The target is a peptidase A2 domain-containing protein from Sulfolobaceae, possibly a single domain of it: MRLMGNITQSDEIVIDGYIVKDNLKEKVTLKIDTGFTGYDVAIPSNTARKLGLNPSGYANFSTPSGNIPLATGNDAYLCLGNNKYRVIYVIHYGAYPLISNSFLKRIPEIMIIDFTNYSAIIILK

The starting design is a 64-residue minibinder: MITEVIKDKDILTIKFDNGDIIRIDTKKRTVEFINNTEPHDLLITFSTGIVVRIYPDGKAVITN

Here is the predicted structure of the unmutated complex.
């Protein structure tokens, strides 16, 4: 299974996919965040509202301005290509969906980054 | 631009639209350039932990 990604002008790797709950889905471009641990994805609050996500808990997250509580849950899936993964998510106030680096390292068999063409190819297991 | 990626056991083959081919043998730890007409600037990572860095000058480095 093959996914296409891109490198943005700010040298960030982004991957297209869908966040899914029941029969609803939202197309997303997810940014890889190396400082994001303990959860599989961070979902913007407006996306979570559109999908009717039902968070099951809260966790405190450290920010430069202090600790903030964010809702967490597991009632959603991340679809990458033809693969569907149940995810442990956090709902955050940022504009961009985030995918944890450790989650992405577990899923691909091969990742190819082409710095000439600003593209990425991800071969899934 | 990469047009095809083929993995067969320990061999990864990357094909480009200009006819260039890069072949990586992860068991023998070799990188072969076939029809090498343009520079390539690539980073390839494998779930096994192998990392291949290909520089535009044709240098290739394999690390674990």
């Amino acid at each position: 299974m093959r996914l296409m990604g891109n490198i943005t002008q700010s040298d960030e790797i982004v991957i297209d996919g869908y966040i899914v709950k029941d029969n609803l889905k939202e197309k997303v471009t997810l940014k890889i965040d190396t400082g994001f641990t303990g959860y599989d994805v961070a979902i913007p609050s407006n996306t979570a509202r559109k999908l009717g996500l039902n968070p099951s808990g809260y966790a405190n997250f450290s920010t430069p301005s202090g600790n903030i509580p964010l809702a967490t849950g597991n009632d959603a899936y991340l679809c990458l290509g033809n693969n569907k993964y149940r995810v442990i998510y956090v709902i955050h106030y940022g504009a961009y969906p985030l995918i944890s680096n450790s989650f992405l390292k577990r899923i691909p068999e091969i990742m190819i980054i082409d710095f000439t063409n600003y593209s990425a190819i991800i071969i899934l297991k | 631009m990469i047009t095809e990626v083929i993995k067969d056991k320990d061999i990864l083959t990357i094909k480009f639209d200009n006819g260039d081919i890069i072949r990586i043998d992860t068991k023998k730890r070799t990188v072969e350039f076939i029809n090498n007409t343009e520079p390539h600037d690539l980073l390839i990572t494998f779930s096994t932990g192998i990392v291949v860095r290909i520089y535009p000058d044709g240098k290739a480095v394999i690390t674990n």

The site centers on the target strand running from Glu109 to Asp114. The binder's fifth strand and its flanking loops lie alongside, with backbone hydrogen bonds joining binder Asp41, Leu43, Thr45 and Ser47 to target Phe115, Ile113, Met111 and Glu109, respectively. Side chains from the binder's N-terminal region help cover target Ile110, Ile112, Ile121 and Ile123. Below, residues numbered above 100 belong to the target, as does Arg2; all others belong to the binder.

Every structure here is predicted, and every binding outcome is computed from those structures rather than measured. Each mutant is built on the current lead, initially the starting design.

## Mutant 1: Thr45 to Ile

Thr45, in the pairing strand, meets the target only through backbone hydrogen bonding to Met111. Against the current lead, the Ile variant ties on predicted affinity, and Thr stays. Ile keeps the backbone bond and adds nothing. Replacing a hydroxyl with hydrocarbon probably gains little when the side chain does not reach the target.

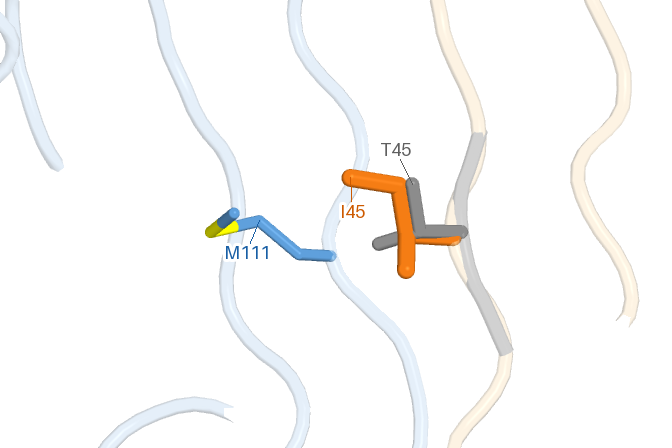
Thr45 to Ile beside target Met111, with the old side chain gray, the new one orange and target residues blue. Each close-up shows one of several predicted models, with close polar atoms joined by dashes; the text counts only contacts that most of the models share.

## Mutant 2: Leu43 to Trp and Ser47 to Lys

Leu43 rests on Ile113 and Phe115, while Ser47, in the loop after the strand, touches Glu109. Together, the substitutions shift predicted binding favorably, and this mutant becomes the current lead.

Both backbone bonds survive. Trp43 lies against Phe115 but loses side-chain contact with Ile113. Lys47 leans on Arg106, hydrogen bonds to its backbone and forms a salt bridge with Glu109, which Lys7 gives up. These polar links could explain the gain, although this mutant alone cannot apportion the credit.

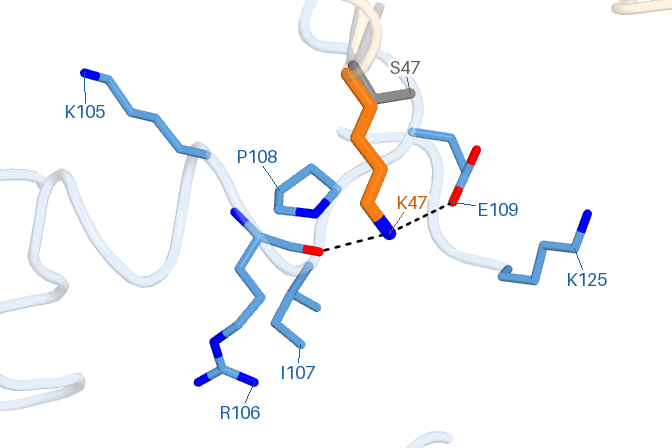
Ser47 to Lys, with target Lys105 through Glu109 and Lys125.

## Mutant 3: Thr45 to Asp

Thr45 still offers only its backbone to Met111. In the Asp variant, the binder's modelled hold on the target is weaker, so Thr is retained. The backbone bond persists, and Trp43 even regains Ile113. The contacts do not explain the loss, but Asp is a poor strand former, and its charge may be unwelcome near hydrophobic Met111.

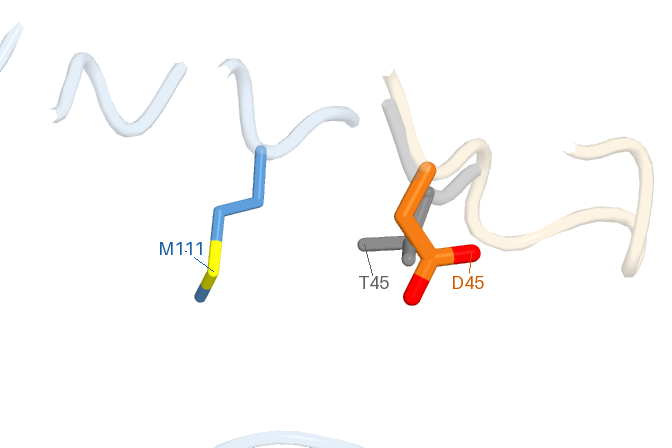
Thr45 to Asp, beside target Met111.

## Mutant 4: Lys47 to Ser

This reversion removes the side chain linking Arg106 and Glu109 while leaving Trp43 in place. The Ser variant loses to the current lead on predicted affinity, and Lys stays. Ser47 still touches Glu109 and bonds to its backbone, but no longer reaches Arg106. Lys7 resumes its salt bridge without making up the difference. The comparison isolates Lys47 as a contributor to the gain in mutant 2.

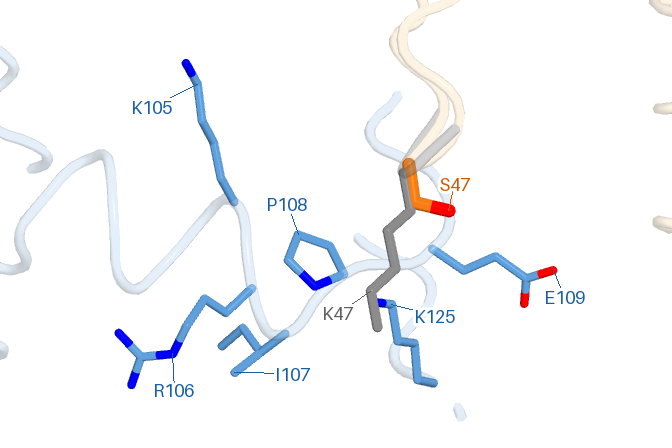
Lys47 to Ser, with target Lys105 through Glu109 and Lys125.

## Mutant 5: Val5 to Ile and Lys47 to Ile

Val5, in the first strand, nestles against Ile112, Ile121 and Ile123; Lys47 engages Arg106 and Glu109. Placed in the current lead, the pair shifts predicted binding unfavorably and is dropped.

Ile5 keeps its neighbors and adds Arg2. Ile47 touches Arg106, Pro108 and Glu109, but can form neither the salt bridge nor the hydrogen bond to Arg106. Nonpolar contact seems a poor replacement for those links, though Ile5 may share the blame.

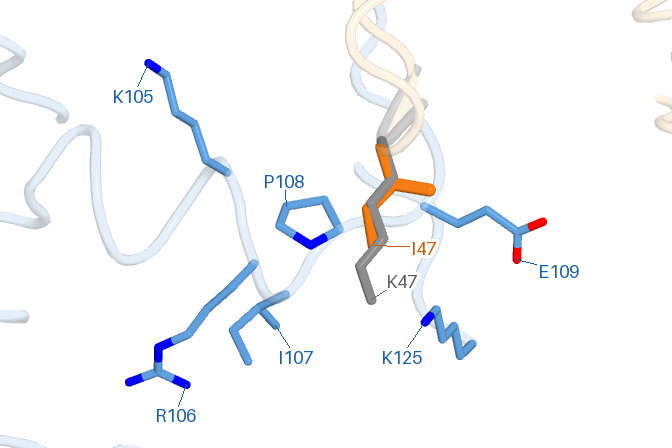
Lys47 to Ile, with target Lys105 through Glu109 and Lys125.

## Mutant 6: Ile2 to Trp and Phe46 to Tyr

Ile2, in the N-terminal loop, touches Ile121, and Phe46, in the pairing strand, covers Ile110. With both substitutions, the binder's computed hold is weaker, and neither is kept. Trp2 finds no steady target contact, Tyr46 remains on Ile110, and Arg53 leaves Phe115. The lost packing at Ile121 or a hydroxyl in nonpolar surroundings could be responsible.

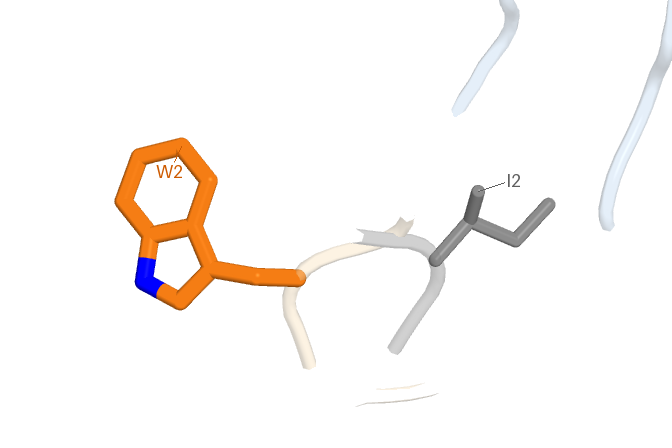
Ile2 to Trp, with the old binder laid onto the new pose and no target residue close enough to draw.

## Mutant 7: Leu42 to Met and Phe46 to Tyr

Leu42 lies against Asp114 at the start of the pairing strand, and Phe46 against Ile110. This variant loses on predicted affinity, leaving the current lead in place. Both new residues keep those partners. Val5 gains Arg2 and the Asp41 backbone bonds to Thr116, while Arg53 again leaves Phe115. Tyr46 is common to this loss and the last, which makes it suspect without isolating it.

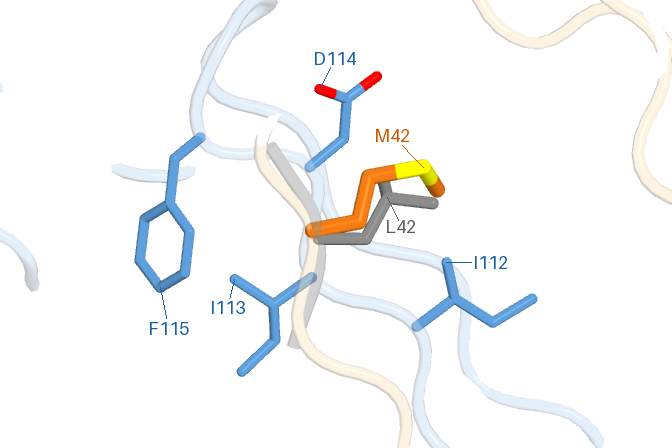
Leu42 to Met, with target Ile112 through Phe115.

## Mutant 8: Thr45 to Phe

Thr45 is bonded to the Met111 backbone, with no side-chain contact. Phe at this position shifts predicted binding favorably, and the mutant becomes the current lead. The backbone bond remains, and the ring now lies across Met111 and Ile113. Alternate residues of a strand point the same way, so these two form a continuous hydrophobic surface. Phe apparently has the reach to cover it, which Thr, Ile and Asp lack.

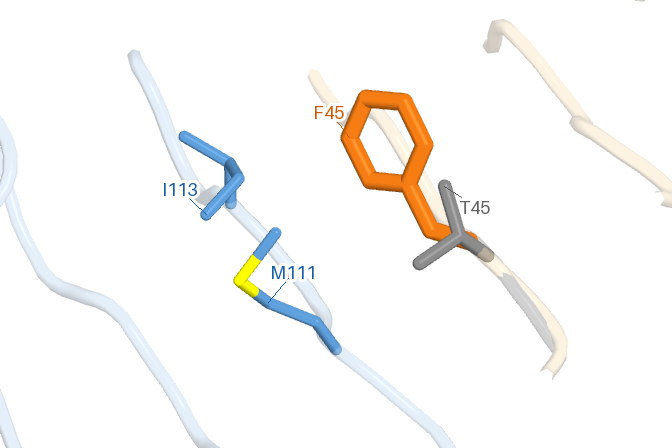
Thr45 to Phe, with target Met111 and Ile113.

## Mutant 9: Trp43 to Leu

In the current lead, Trp43 touches both Ile113 and Phe115. On reversion to Leu, the binder's predicted hold is essentially unchanged, and Trp stays. Leu makes the same contacts, including the backbone bond to Ile113. Either hydrophobic side chain seems sufficient, further suggesting that Lys47 supplied most of the gain in mutant 2.

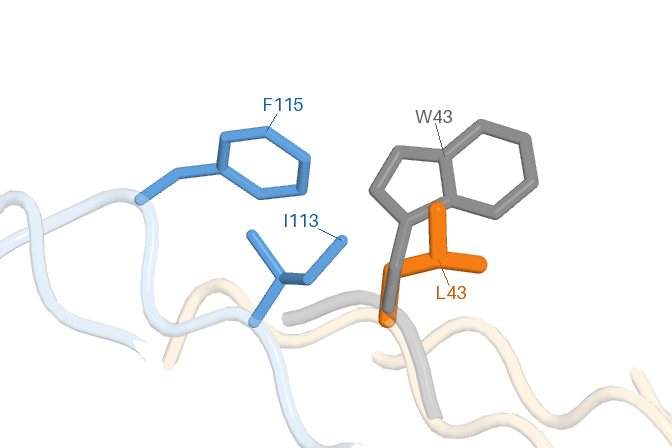
Trp43 to Leu, with target Ile113 and Phe115.

## Mutant 10: Lys47 to Trp

Lys47 now brushes Pro108 as well as engaging Arg106 and Glu109. Against the current lead, the Trp variant loses heavily on predicted affinity and is discarded.

Trp47 stays with Glu109 and touches Lys125, but abandons Arg106, Pro108 and the salt bridge. Lys7 pairs with Glu109 instead, and a backbone hydrogen bond from Thr3 to Arg2, present in the current lead, disappears. Bulk apparently cannot stand in for a flexible, positively charged side chain here.

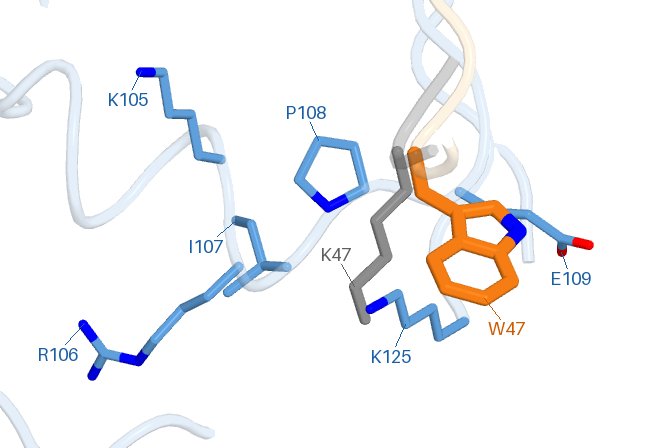
Lys47 to Trp, with target Lys105 through Glu109 and Lys125.

## Mutant 11: Lys9 to Gly and Ile14 to Leu

Lys9 sits in a loop with no lasting target contact, and Ile14, in the second strand, touches Ile112. The pair shifts predicted binding favorably, and both enter the current lead. Gly9 also stays clear of the target, while Leu14 only grazes Ile112, so the contacts do not explain the gain. Gly may ease the turn, or Leu may fit the binder's interior better; neither is tested alone.

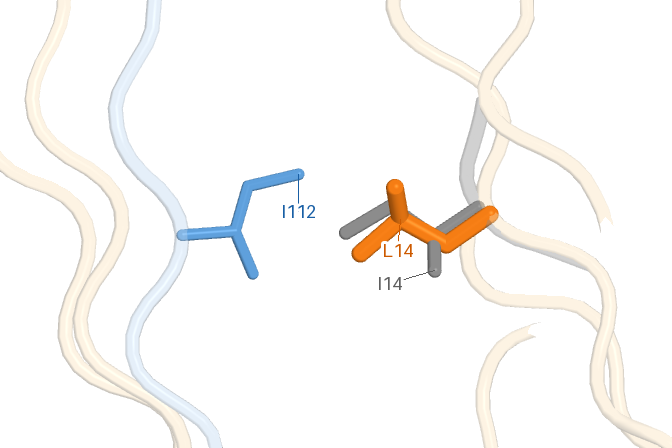
Ile14 to Leu, beside target Ile112.

## Mutant 12: Leu42 to Trp

Leu42 rests against Asp114. In the Trp variant, the binder's modelled hold is weaker, and Leu is retained. Trp42 hydrogen bonds to Asp114 and reaches Ile112, which Leu14 now contacts more fully. However, Val5 loses Ile112 and Ile121, and Thr3 loses its bond to Arg2. The large ring may win local contacts at the price of displacing the binder's first strand.

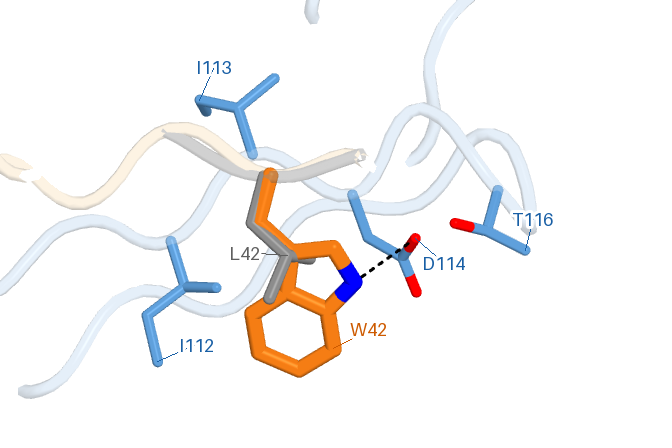
Leu42 to Trp, with target Ile112, Ile113, Asp114 and Thr116.

## Mutant 13: Lys47 to Thr

Lys47 again starts with its hydrogen bond to Arg106 and salt bridge to Glu109. The Thr variant loses by a wide margin on predicted affinity, so Lys stays. Thr47 keeps the backbone pairing and touches Glu109 and Lys125, while Lys7 takes over the salt bridge. Small, branched and aromatic replacements have all lacked both of the polar links made by Lys47, the likeliest common cause of their losses.

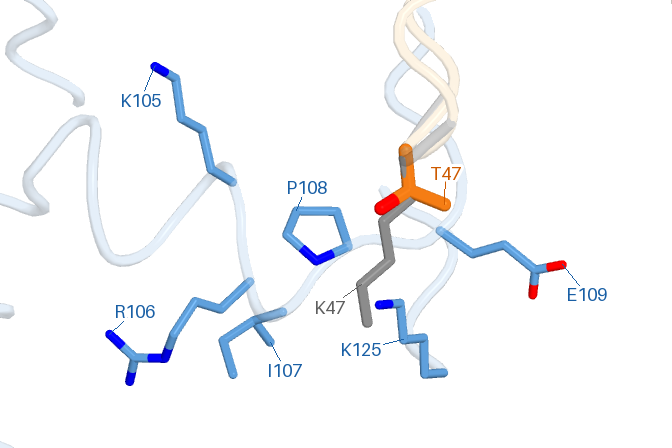
Lys47 to Thr, with target Lys105 through Glu109 and Lys125.

## Mutant 14: Phe45 to Leu

Phe45 spans Met111 and Ile113. Leu, when placed in the current lead, shifts predicted binding unfavorably and is not kept. It still touches Met111 but falls short of Ile113. Elsewhere, Arg53 gains Phe115 and Asp41 loses its bond to Thr116. Hydrophobicity alone appears insufficient without the breadth to cover both target side chains.

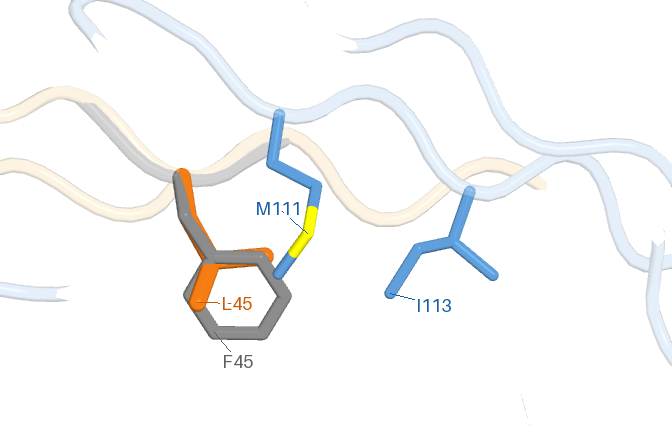
Phe45 to Leu, with target Met111 and Ile113.

## Mutant 15: Leu14 to Phe and Leu42 to Phe

Leu14 only skims Ile112, and Leu42 adjoins Asp114. With both replaced, the binder's predicted hold is much weaker, and both leucines stay. Phe14 settles against Ile112 and Phe42 against Asp114, but Val5 loses Ile121 and Thr3 its bond to Arg2. The resemblance to mutant 12 suggests crowding on this face, although either ring could be the cause.

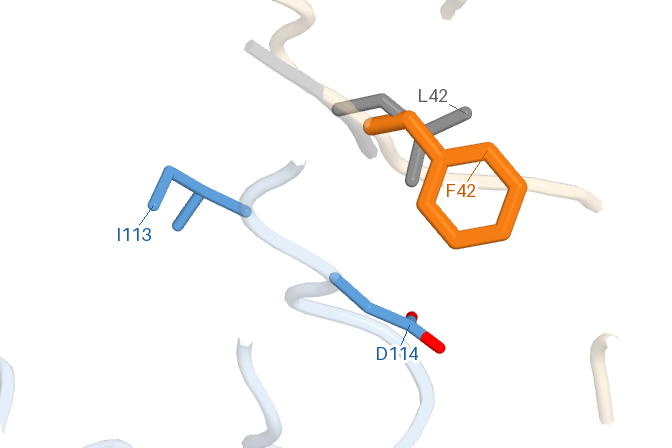
Leu42 to Phe, with target Ile113 and Asp114.

## Mutant 16: Phe45 to Thr

This reversion removes the ring covering Met111 and Ile113. The Thr variant loses to the current lead on predicted affinity, and Phe remains. Thr45 keeps only the backbone bond, and renewed contact between Arg53 and Phe115 does not compensate. The modelled advantage of Phe45 thus persists alongside Gly9 and Leu14.

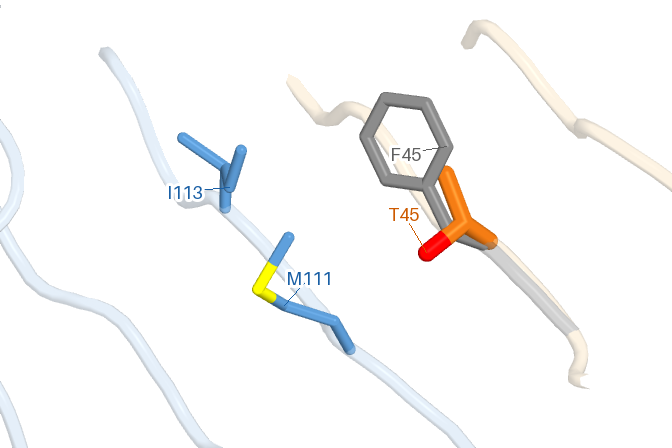
Phe45 to Thr, with target Met111 and Ile113.

## Mutant 17: Ile44 to Leu

Ile44, midway along the pairing strand, sits against Ile112. Leu leaves predicted binding about where it was, so Ile stays. The new side chain touches the same partner, suggesting that this position tolerates different branching at the same size.

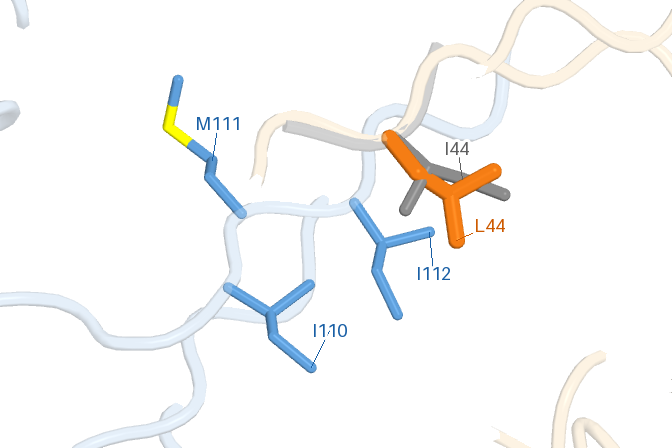
Ile44 to Leu, with target Ile110, Met111 and Ile112.

## The final design

The best design overall is mutant 11: MITEVIKDGDILTLKFDNGDIIRIDTKKRTVEFINNTEPHDLWIFFKTGIVVRIYPDGKAVITN

It carries Lys9 to Gly, Ile14 to Leu, Leu43 to Trp, Thr45 to Phe and Ser47 to Lys. Its predicted binding is far better than that of the starting design, and its interface is modelled with confidence.

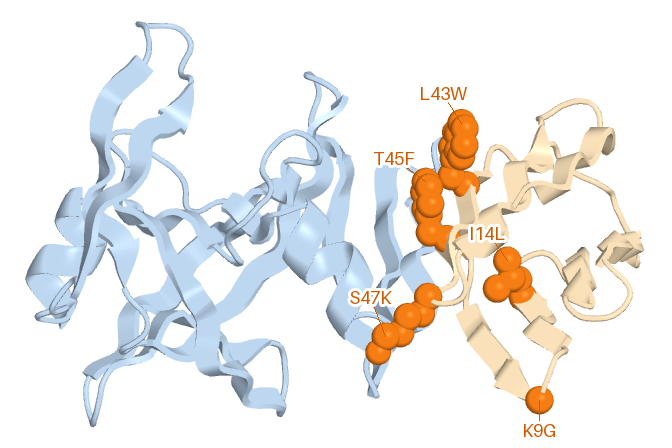
The final complex, with the target pale blue, the binder pale orange and side chains that differ from the start as orange spheres.

## What this target wants

The predictions favor a binder that pairs its backbone with the target from Glu109 to Phe115 and covers both faces of that strand. On one face, they favor Phe45 across Met111 and Ile113, with Trp or Leu at position 43 against Ile113 and Phe115. At the strand's end, they favor Lys47, which reaches both the Glu109 carboxylate and the Arg106 backbone.

On the other face, the favored design has Leu42 beside Asp114, Ile or Leu at position 44 against Ile112, and Phe46 with Leu12 over Ile110. Ile2 and Val5 extend the hydrophobic cover toward Ile121 and Ile123. Gly9 and Leu14 are favored as a pair, for reasons that remain unclear.

The predictions disfavor smaller or acidic residues at position 45, uncharged replacements for Lys47, and added bulk around position 42, where new contacts come with losses along the first strand. Trp2, Ile5, Phe14, Met42 and Tyr46 appear only in losing pairs, so the case against each is less certain.